The target is ribosome-binding factor A from Clostridia.

Target sequence: MGYRANRLGEEIKRIVTDLLRTEIKDPRISPFTTVTEVDVSKDLRYAKIYVSVLGEREEQQRTLEGLQNASGFIRSELGKQIRLRYNPEITFCLDSSIQHGLKINQILHDLAKEQE

Starting minibinder sequence: SRLERAIADDRRMIRIYRRILARAQADLADPAHAGEARQLRADIRLVRIHIAFRQGFLGKFQRRLRALQ

Co-folded model of the target and the binder:
Amino acid sequence: MGYRANRLGEEIKRIVTDLLRTEIKDPRISPFTTVTEVDVSKDLRYAKIYVSVLGEREEQQRTLEGLQNASGFIRSELGKQIRLRYNPEITFCLDSSIQHGLKINQILHDLAKEQE
Amino acid sequence: SRLERAIADDRRMIRIYRRILARAQADLADPAHAGEARQLRADIRLVRIHIAFRQGFLGKFQRRLRALQ
């Protein structure tokens, strides 16, 4: 059974989302992280995983660092679940097409104080 | 226990996202924030995307948990 790039992208999106909720515990990864898109190369060797992270730039960068640290585990889990001849190399990118206003950052800051 | 933690986390995050959404919607309705309306609408759309993803997986996790009981 072969995977086309679009189908593989949807499967990666689902699997990574599930792993973030159930398996990955790196404290650098913001709980306000959502996988918005996965772009898989035509040869199926590379996958770019786009994430939206609500919060300040520093929280977004820490999230990317945590995702990069977890990338070996994520790639291993993809290989187990999809059964490809070659596991794709994965990279995480911020979905920079989405702009955060000052209001959403203030709301997040206020909610963090309430949880203390 | 992993499923139970995932369900609890999704419920907590949906509640937090709904509080963010409600405040952004209140700001959008407030004339004092009229100059920020375009950005507030974009923020609301983004938060709704996050809610939708969490709600989808919450239902899936709840069904899996019931099947194990």

Nothing here is measured in the laboratory; all structures and effects on binding are computed predictions.

## Mutant 1: Asp43His/Val47Glu

Checked in silico, Asp43His/Val47Glu looks like a downgrade from the starting design, which serves as the parent until a mutant improves on it. In the parent's helix 2, Asp43 hydrogen-bonds to the backbone of target Gly101 and rests against target Ile104, while Val47 grazes target Leu54 and Ile104. The mutant cannot be placed reliably on the target. Losing the hydrogen bond or putting a charge beside nonpolar residues could each be responsible.

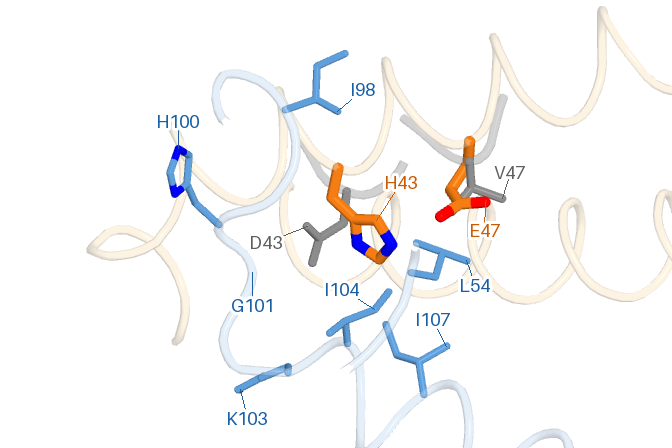
Asp43His/Val47Glu near target Leu54, Gly101 and Ile104, with old side chains in gray, new ones in orange and target residues in blue. Only one of the repeated predictions is pictured each time, with dashes for its possible hydrogen bonds; the text counts only contacts that most of the models share.

## Mutant 2: His50Met/Arg54Asp

Binding is evaluated for His50Met/Arg54Asp, which is predicted to hurt it. Binder His50 hydrogen-bonds to Thr34 and Ser52 on the target's strands, and binder Arg54 to the backbone of target Pro31. Methionine is a poor hydrogen-bond partner, and aspartate cannot donate as arginine does. Removing the like-charge pairing of Arg54 with target Arg21 apparently fails to compensate, although the mutant yields no dependable structure to inspect.

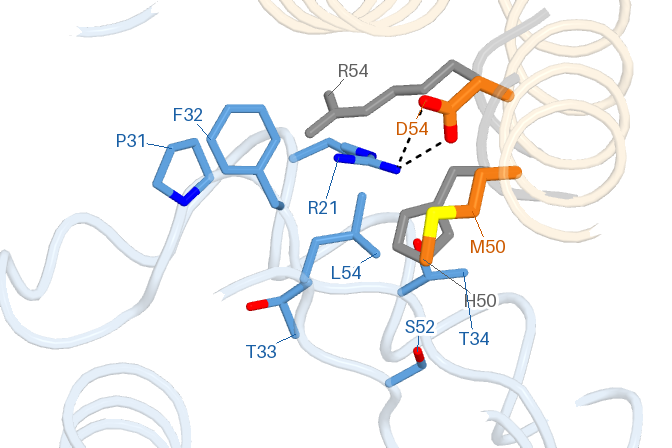
His50Met/Arg54Asp with target Arg21, Pro31, Thr34 and Ser52.

## Mutant 3: Ile16Trp

Against this target, Ile16Trp has essentially no predicted effect. Ile16, in binder helix 1, lies against target Phe32. Tryptophan keeps that contact and also reaches target Leu111 and Gln115. The wider reach brings no evident benefit, suggesting that isoleucine already supplies the packing that matters here, and the parent is kept.

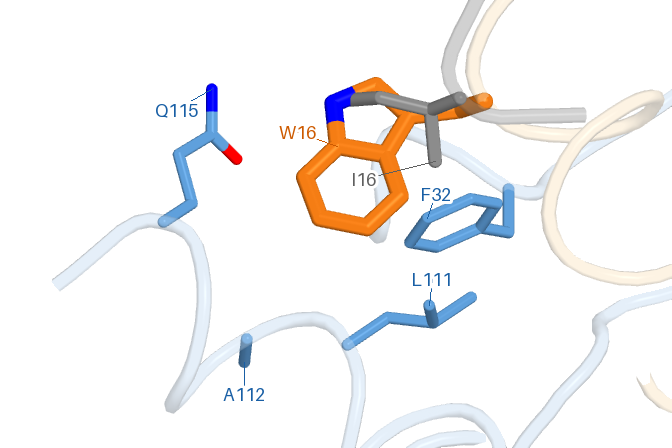
Ile16Trp beside target Phe32, Leu111 and Gln115.

## Mutant 4: Ile20Val/Glu36Asp

In silico, Ile20Val/Glu36Asp appears to be a step down. Binder Ile20 sits against Ile107, Leu108 and Leu111 on a target helix, and Glu36, in the binder's loop, forms a salt bridge with target Lys103. Each change keeps the chemistry but removes one carbon, so lost reach is a plausible cause. The mutant's binding mode is uncertain, and neither change can be singled out.

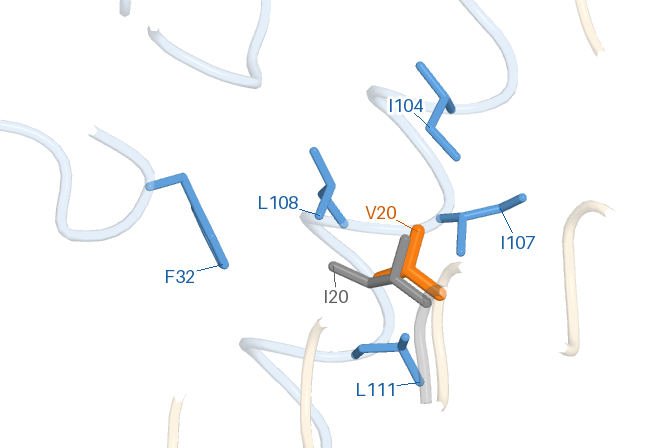
Ile20Val with target Ile107, Leu108 and Leu111.

## Mutant 5: His50Tyr

When evaluated, His50Tyr weakens predicted binding. The parent's histidine fits against target Thr34, Ser52 and Leu54 while hydrogen-bonding to the threonine and serine. With tyrosine, no convincing complex emerges. An aromatic ring with a polar group thus seems insufficient, and the site probably depends on the compact size of histidine and the placement of its nitrogens.

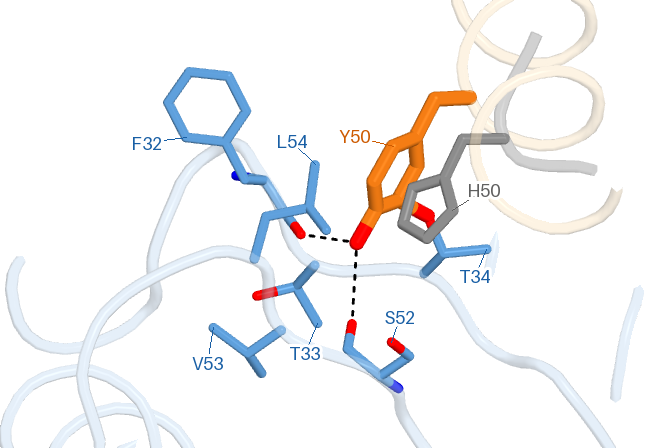
His50Tyr facing target Thr34, Ser52 and Leu54.

## Mutant 6: Leu40Arg

Toward the target, Leu40Arg is predicted to be neutral, and it is not adopted. Leu40, in binder helix 2, touches target Lys103, whereas arginine finds no lasting partner. Elsewhere, binder Gln39 gains a hydrogen bond to the backbone of target Gly101 and binder Ile49 meets target Ile98, while binder His50 loses its packing against target Thr34. Either the leucine contact contributes little or these shifts offset its loss.

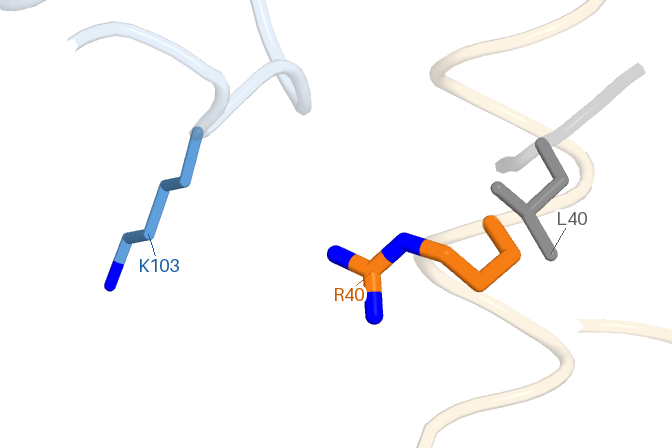
Leu40Arg next to target Lys103.

## Mutant 7: Gln39Asn

A computational check marks Gln39Asn as a downgrade. Gln39, early in binder helix 2, lies against Gly101 in a target loop. Asparagine carries the same amide on a shorter side chain and may fall short of that loop. This remains an inference, because the mutant has no well-defined position on the target.

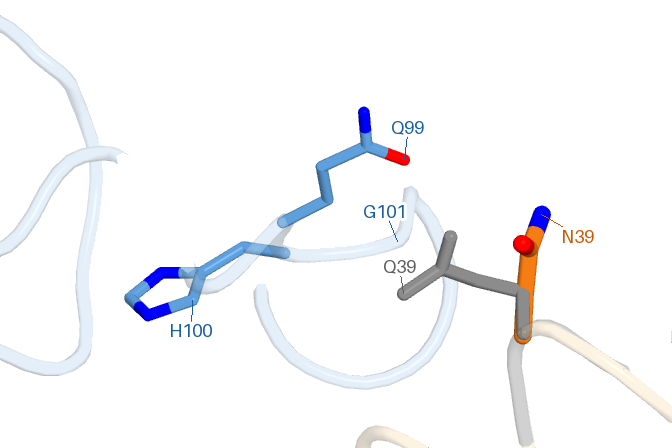
Gln39Asn laid onto the parent's pose, with target Gln99, His100 and Gly101.

## Mutant 8: Arg19Tyr/Gln39Tyr

On evaluation, Arg19Tyr/Gln39Tyr neither helps nor hurts predicted binding. Binder Arg19 contacts target Leu111 and forms a salt bridge with target Glu114; Tyr19 instead leans on target Ile107. Binder Tyr39 stays on the target loop, touching Gln99 in place of Gly101. The new aromatic packing may balance the lost contacts, though the two changes could also mask one another. The parent is unchanged.

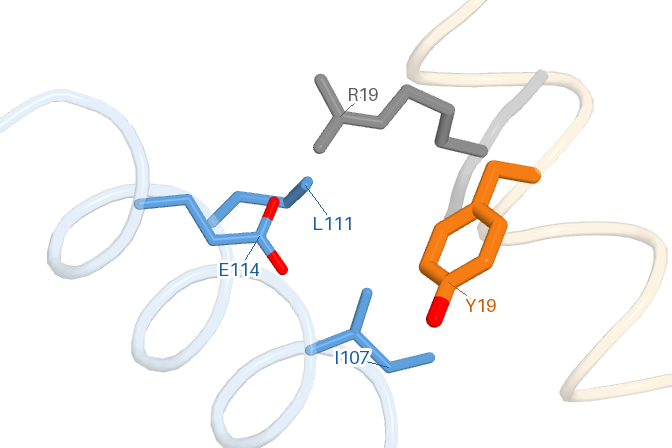
Arg19Tyr with target Ile107, Leu111 and Glu114.

## Mutant 9: Ala6Trp

Checked in silico, Ala6Trp looks like an upgrade, and this mutant becomes the parent. Ala6, near the start of binder helix 1, only brushes target Arg21 and Thr22. Tryptophan packs against both and makes a backbone hydrogen bond with Arg21. Binder Lys60 also gains a salt bridge to target Asp18, while binder Arg2 loses one to target Glu23. The large indole probably helps by covering surface that alanine leaves open.

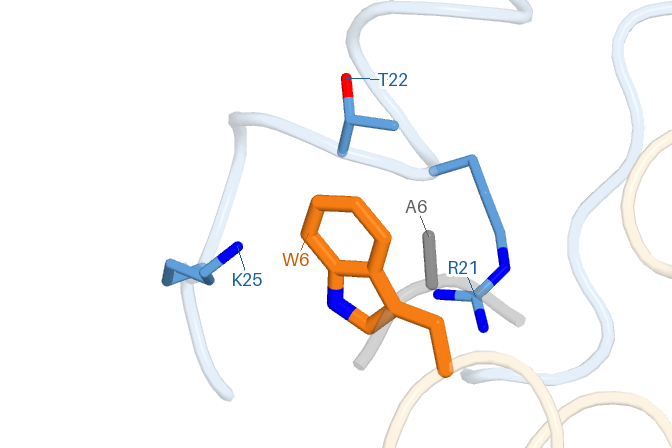
Ala6Trp near target Arg21, Thr22 and Lys25.

## Mutant 10: Phe53Ser

For this target, Phe53Ser is predicted to be strongly favorable, and it joins Trp6 in the parent. Phe53, in binder helix 2, presses on target Thr17 and Thr34, which serine scarcely reaches. The only new contact is between binder Leu46 and target His100, so the contacts do not explain so large a gain. The phenyl ring may crowd a polar patch that accommodates a small hydroxyl side chain more easily.

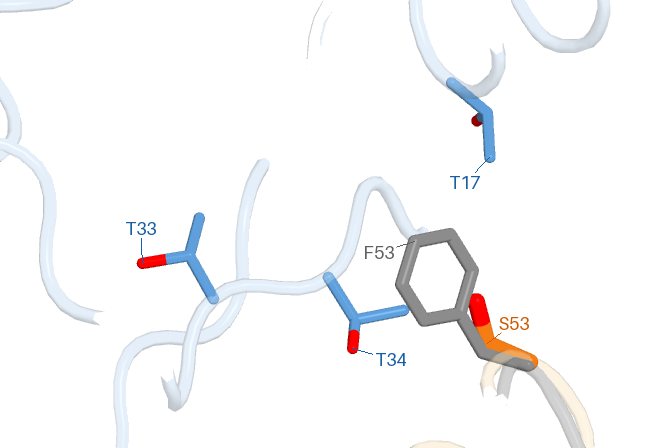
Phe53Ser with target Thr17, Thr33 and Thr34.

## Mutant 11: Ala24Met/His50Asn

By computation, Ala24Met/His50Asn looks like a severe downgrade. In the parent, Ala24 makes slight contact with target Ile107, and His50 nestles among target Thr33, Thr34, Ser52 and Leu54 with its hydrogen bonds intact. The mutant gives no trustworthy complex. Suspicion falls on the shorter asparagine, since methionine and tyrosine at position 50 also accompany losses, but Met24 may contribute.

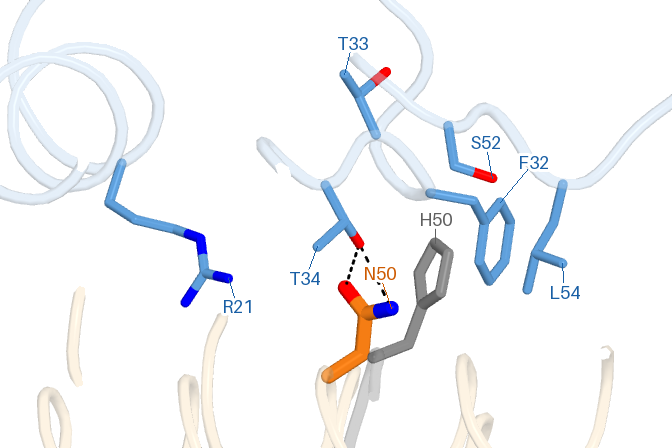
His50Asn among target Thr33, Thr34, Ser52 and Leu54.

## Mutant 12: Arg23Val

Binding is evaluated for Arg23Val, which leaves the prediction about level. Arg23, in binder helix 1, lies along target Ile107 and pairs with target Asp110. Valine preserves the nonpolar contact and gives up the salt bridge. That bridge seems to add little, as is common for ion pairs exposed to water. The parent retains arginine.

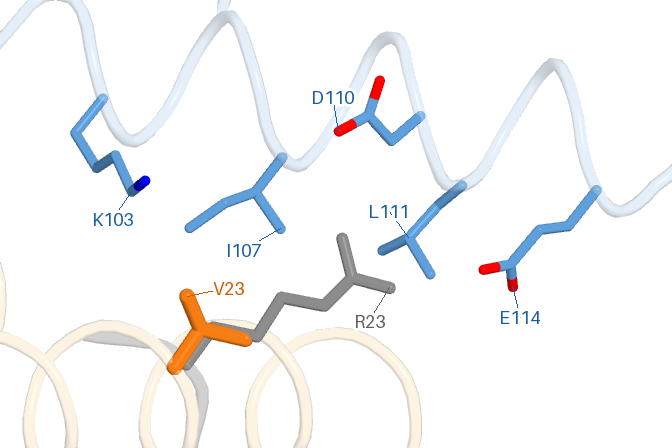
Arg23Val beside target Ile107, Asp110 and Glu114.

## Mutant 13: Ile14Met/Gln39Asp

Against the target, Ile14Met/Gln39Asp is computed to be highly unfavorable. Binder position 14 has no consistent target contact with either side chain. Binder Asp39 loses the contact that glutamine makes with target Gly101, and binder Trp6 stops packing against target Arg21. Together with the asparagine and tyrosine mutants, this suggests that position 39 needs enough length to reach the loop. The added charge, or an effect of Met14 on the binder's fold, could also matter.

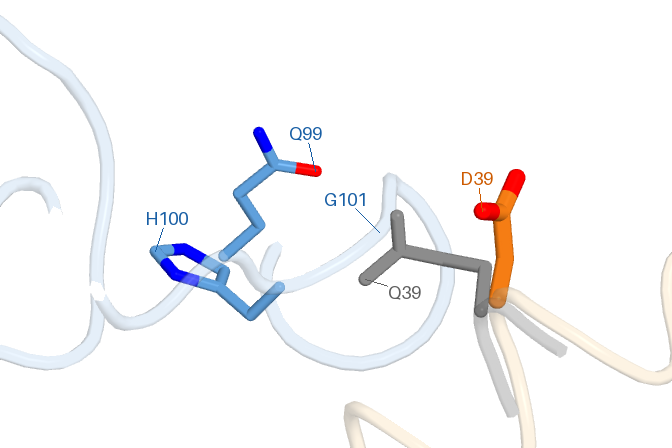
Gln39Asp with target Gln99, His100 and Gly101.

## Mutant 14: Trp6Arg/Phe61His

Examined in silico, Trp6Arg/Phe61His appears to make a poorer binder. Both of the parent's aromatic residues, one on each helix, cover target Arg21 and Thr22. Arg6 keeps only Thr22, His61 merely skims target Asp18 and Thr22, and binder Asp10 loses its salt bridge to Arg21. Reduced packing and a new positive charge near the target arginine are both plausible causes, and this mutant does not separate them.

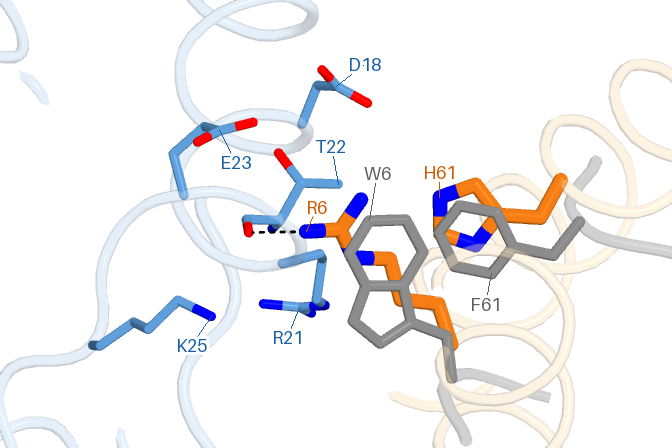
Trp6Arg/Phe61His around target Asp18, Arg21 and Thr22.

## Mutant 15: Ala24Leu/Lys60Arg

When evaluated, Ala24Leu/Lys60Arg helps predicted binding, and both changes pass into the parent. Where binder Ala24 hardly reaches target Ile107, leucine engages target Lys103, Ile104 and Ile107. Binder Arg60 keeps the lysine's salt bridge to target Asp18 and adds packing against target Arg14, despite their like charges. The added contact presumably outweighs the loss of the links from binder Trp6 and Asp10 to target Arg21, but neither change can be credited alone.

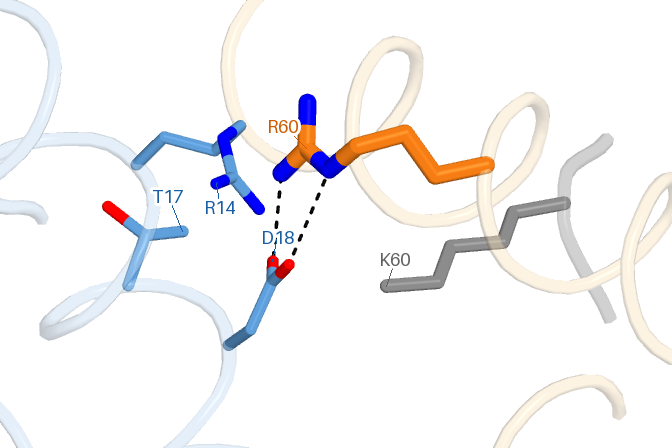
Lys60Arg with target Arg14, Thr17 and Asp18.

## Mutant 16: Asp43Ala

Toward this target, Asp43Ala is predicted to be strongly unfavorable, and the parent stands. Binder Asp43 touches target His100 and Ile104 and hydrogen-bonds to the backbone of target Gly101; alanine retains only Ile104. Binder Leu24 and Gln39 also lose contact with target Ile104 and Gly101, respectively, and restored contacts at target Arg21 do not make up the difference. The carboxylate likely anchors the target loop and so positions the surrounding packing.

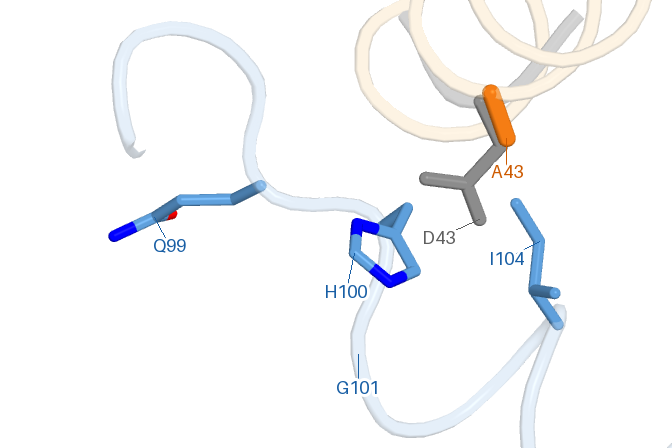
Asp43Ala near target His100, Gly101 and Ile104.

## Final design and target preferences

The best design is mutant 15, which carries Ala6Trp/Ala24Leu/Phe53Ser/Lys60Arg. It is predicted to bind far better than the starting design, with a confidently modelled interface.

Final sequence: SRLERWIADDRRMIRIYRRILARLQADLADPAHAGEARQLRADIRLVRIHIASRQGFLGRFQRRLRALQ

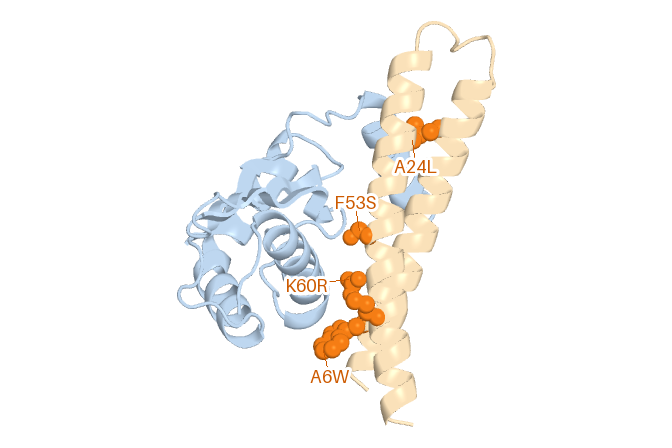
The whole final complex, with the target in pale blue, the binder in pale orange and side chains that differ from the start as orange spheres.

The predictions favor a nonpolar face on binder helix 1. Met13, Ile16 and Tyr17 gather around target Phe32, while Ile20 and Leu24 cover the target helix from Lys103 to Leu111. Near target Asp18 and Thr22, they favor aromatic binder residues (Trp6, Phe57 and Phe61), accompanied by a positive side chain at position 60.

On binder helix 2, they favor closely fitted polar groups: aspartate at 43 for the backbone of target Gly101, and histidine at 50 for target Thr34 and Ser52. Binder position 39 appears to need enough length to reach the target loop, whereas position 53 does far better with a small serine than with phenylalanine.

The predictions argue against replacing binder Asp43 or His50 and against shortening Gln39. Shortening Ile20 and Glu36 together, or exchanging Trp6 and Phe61 together for more polar residues, is also disfavored. Binder positions 16, 23 and 40 each tolerate the change tried, so a contact gained or lost there need not alter predicted binding.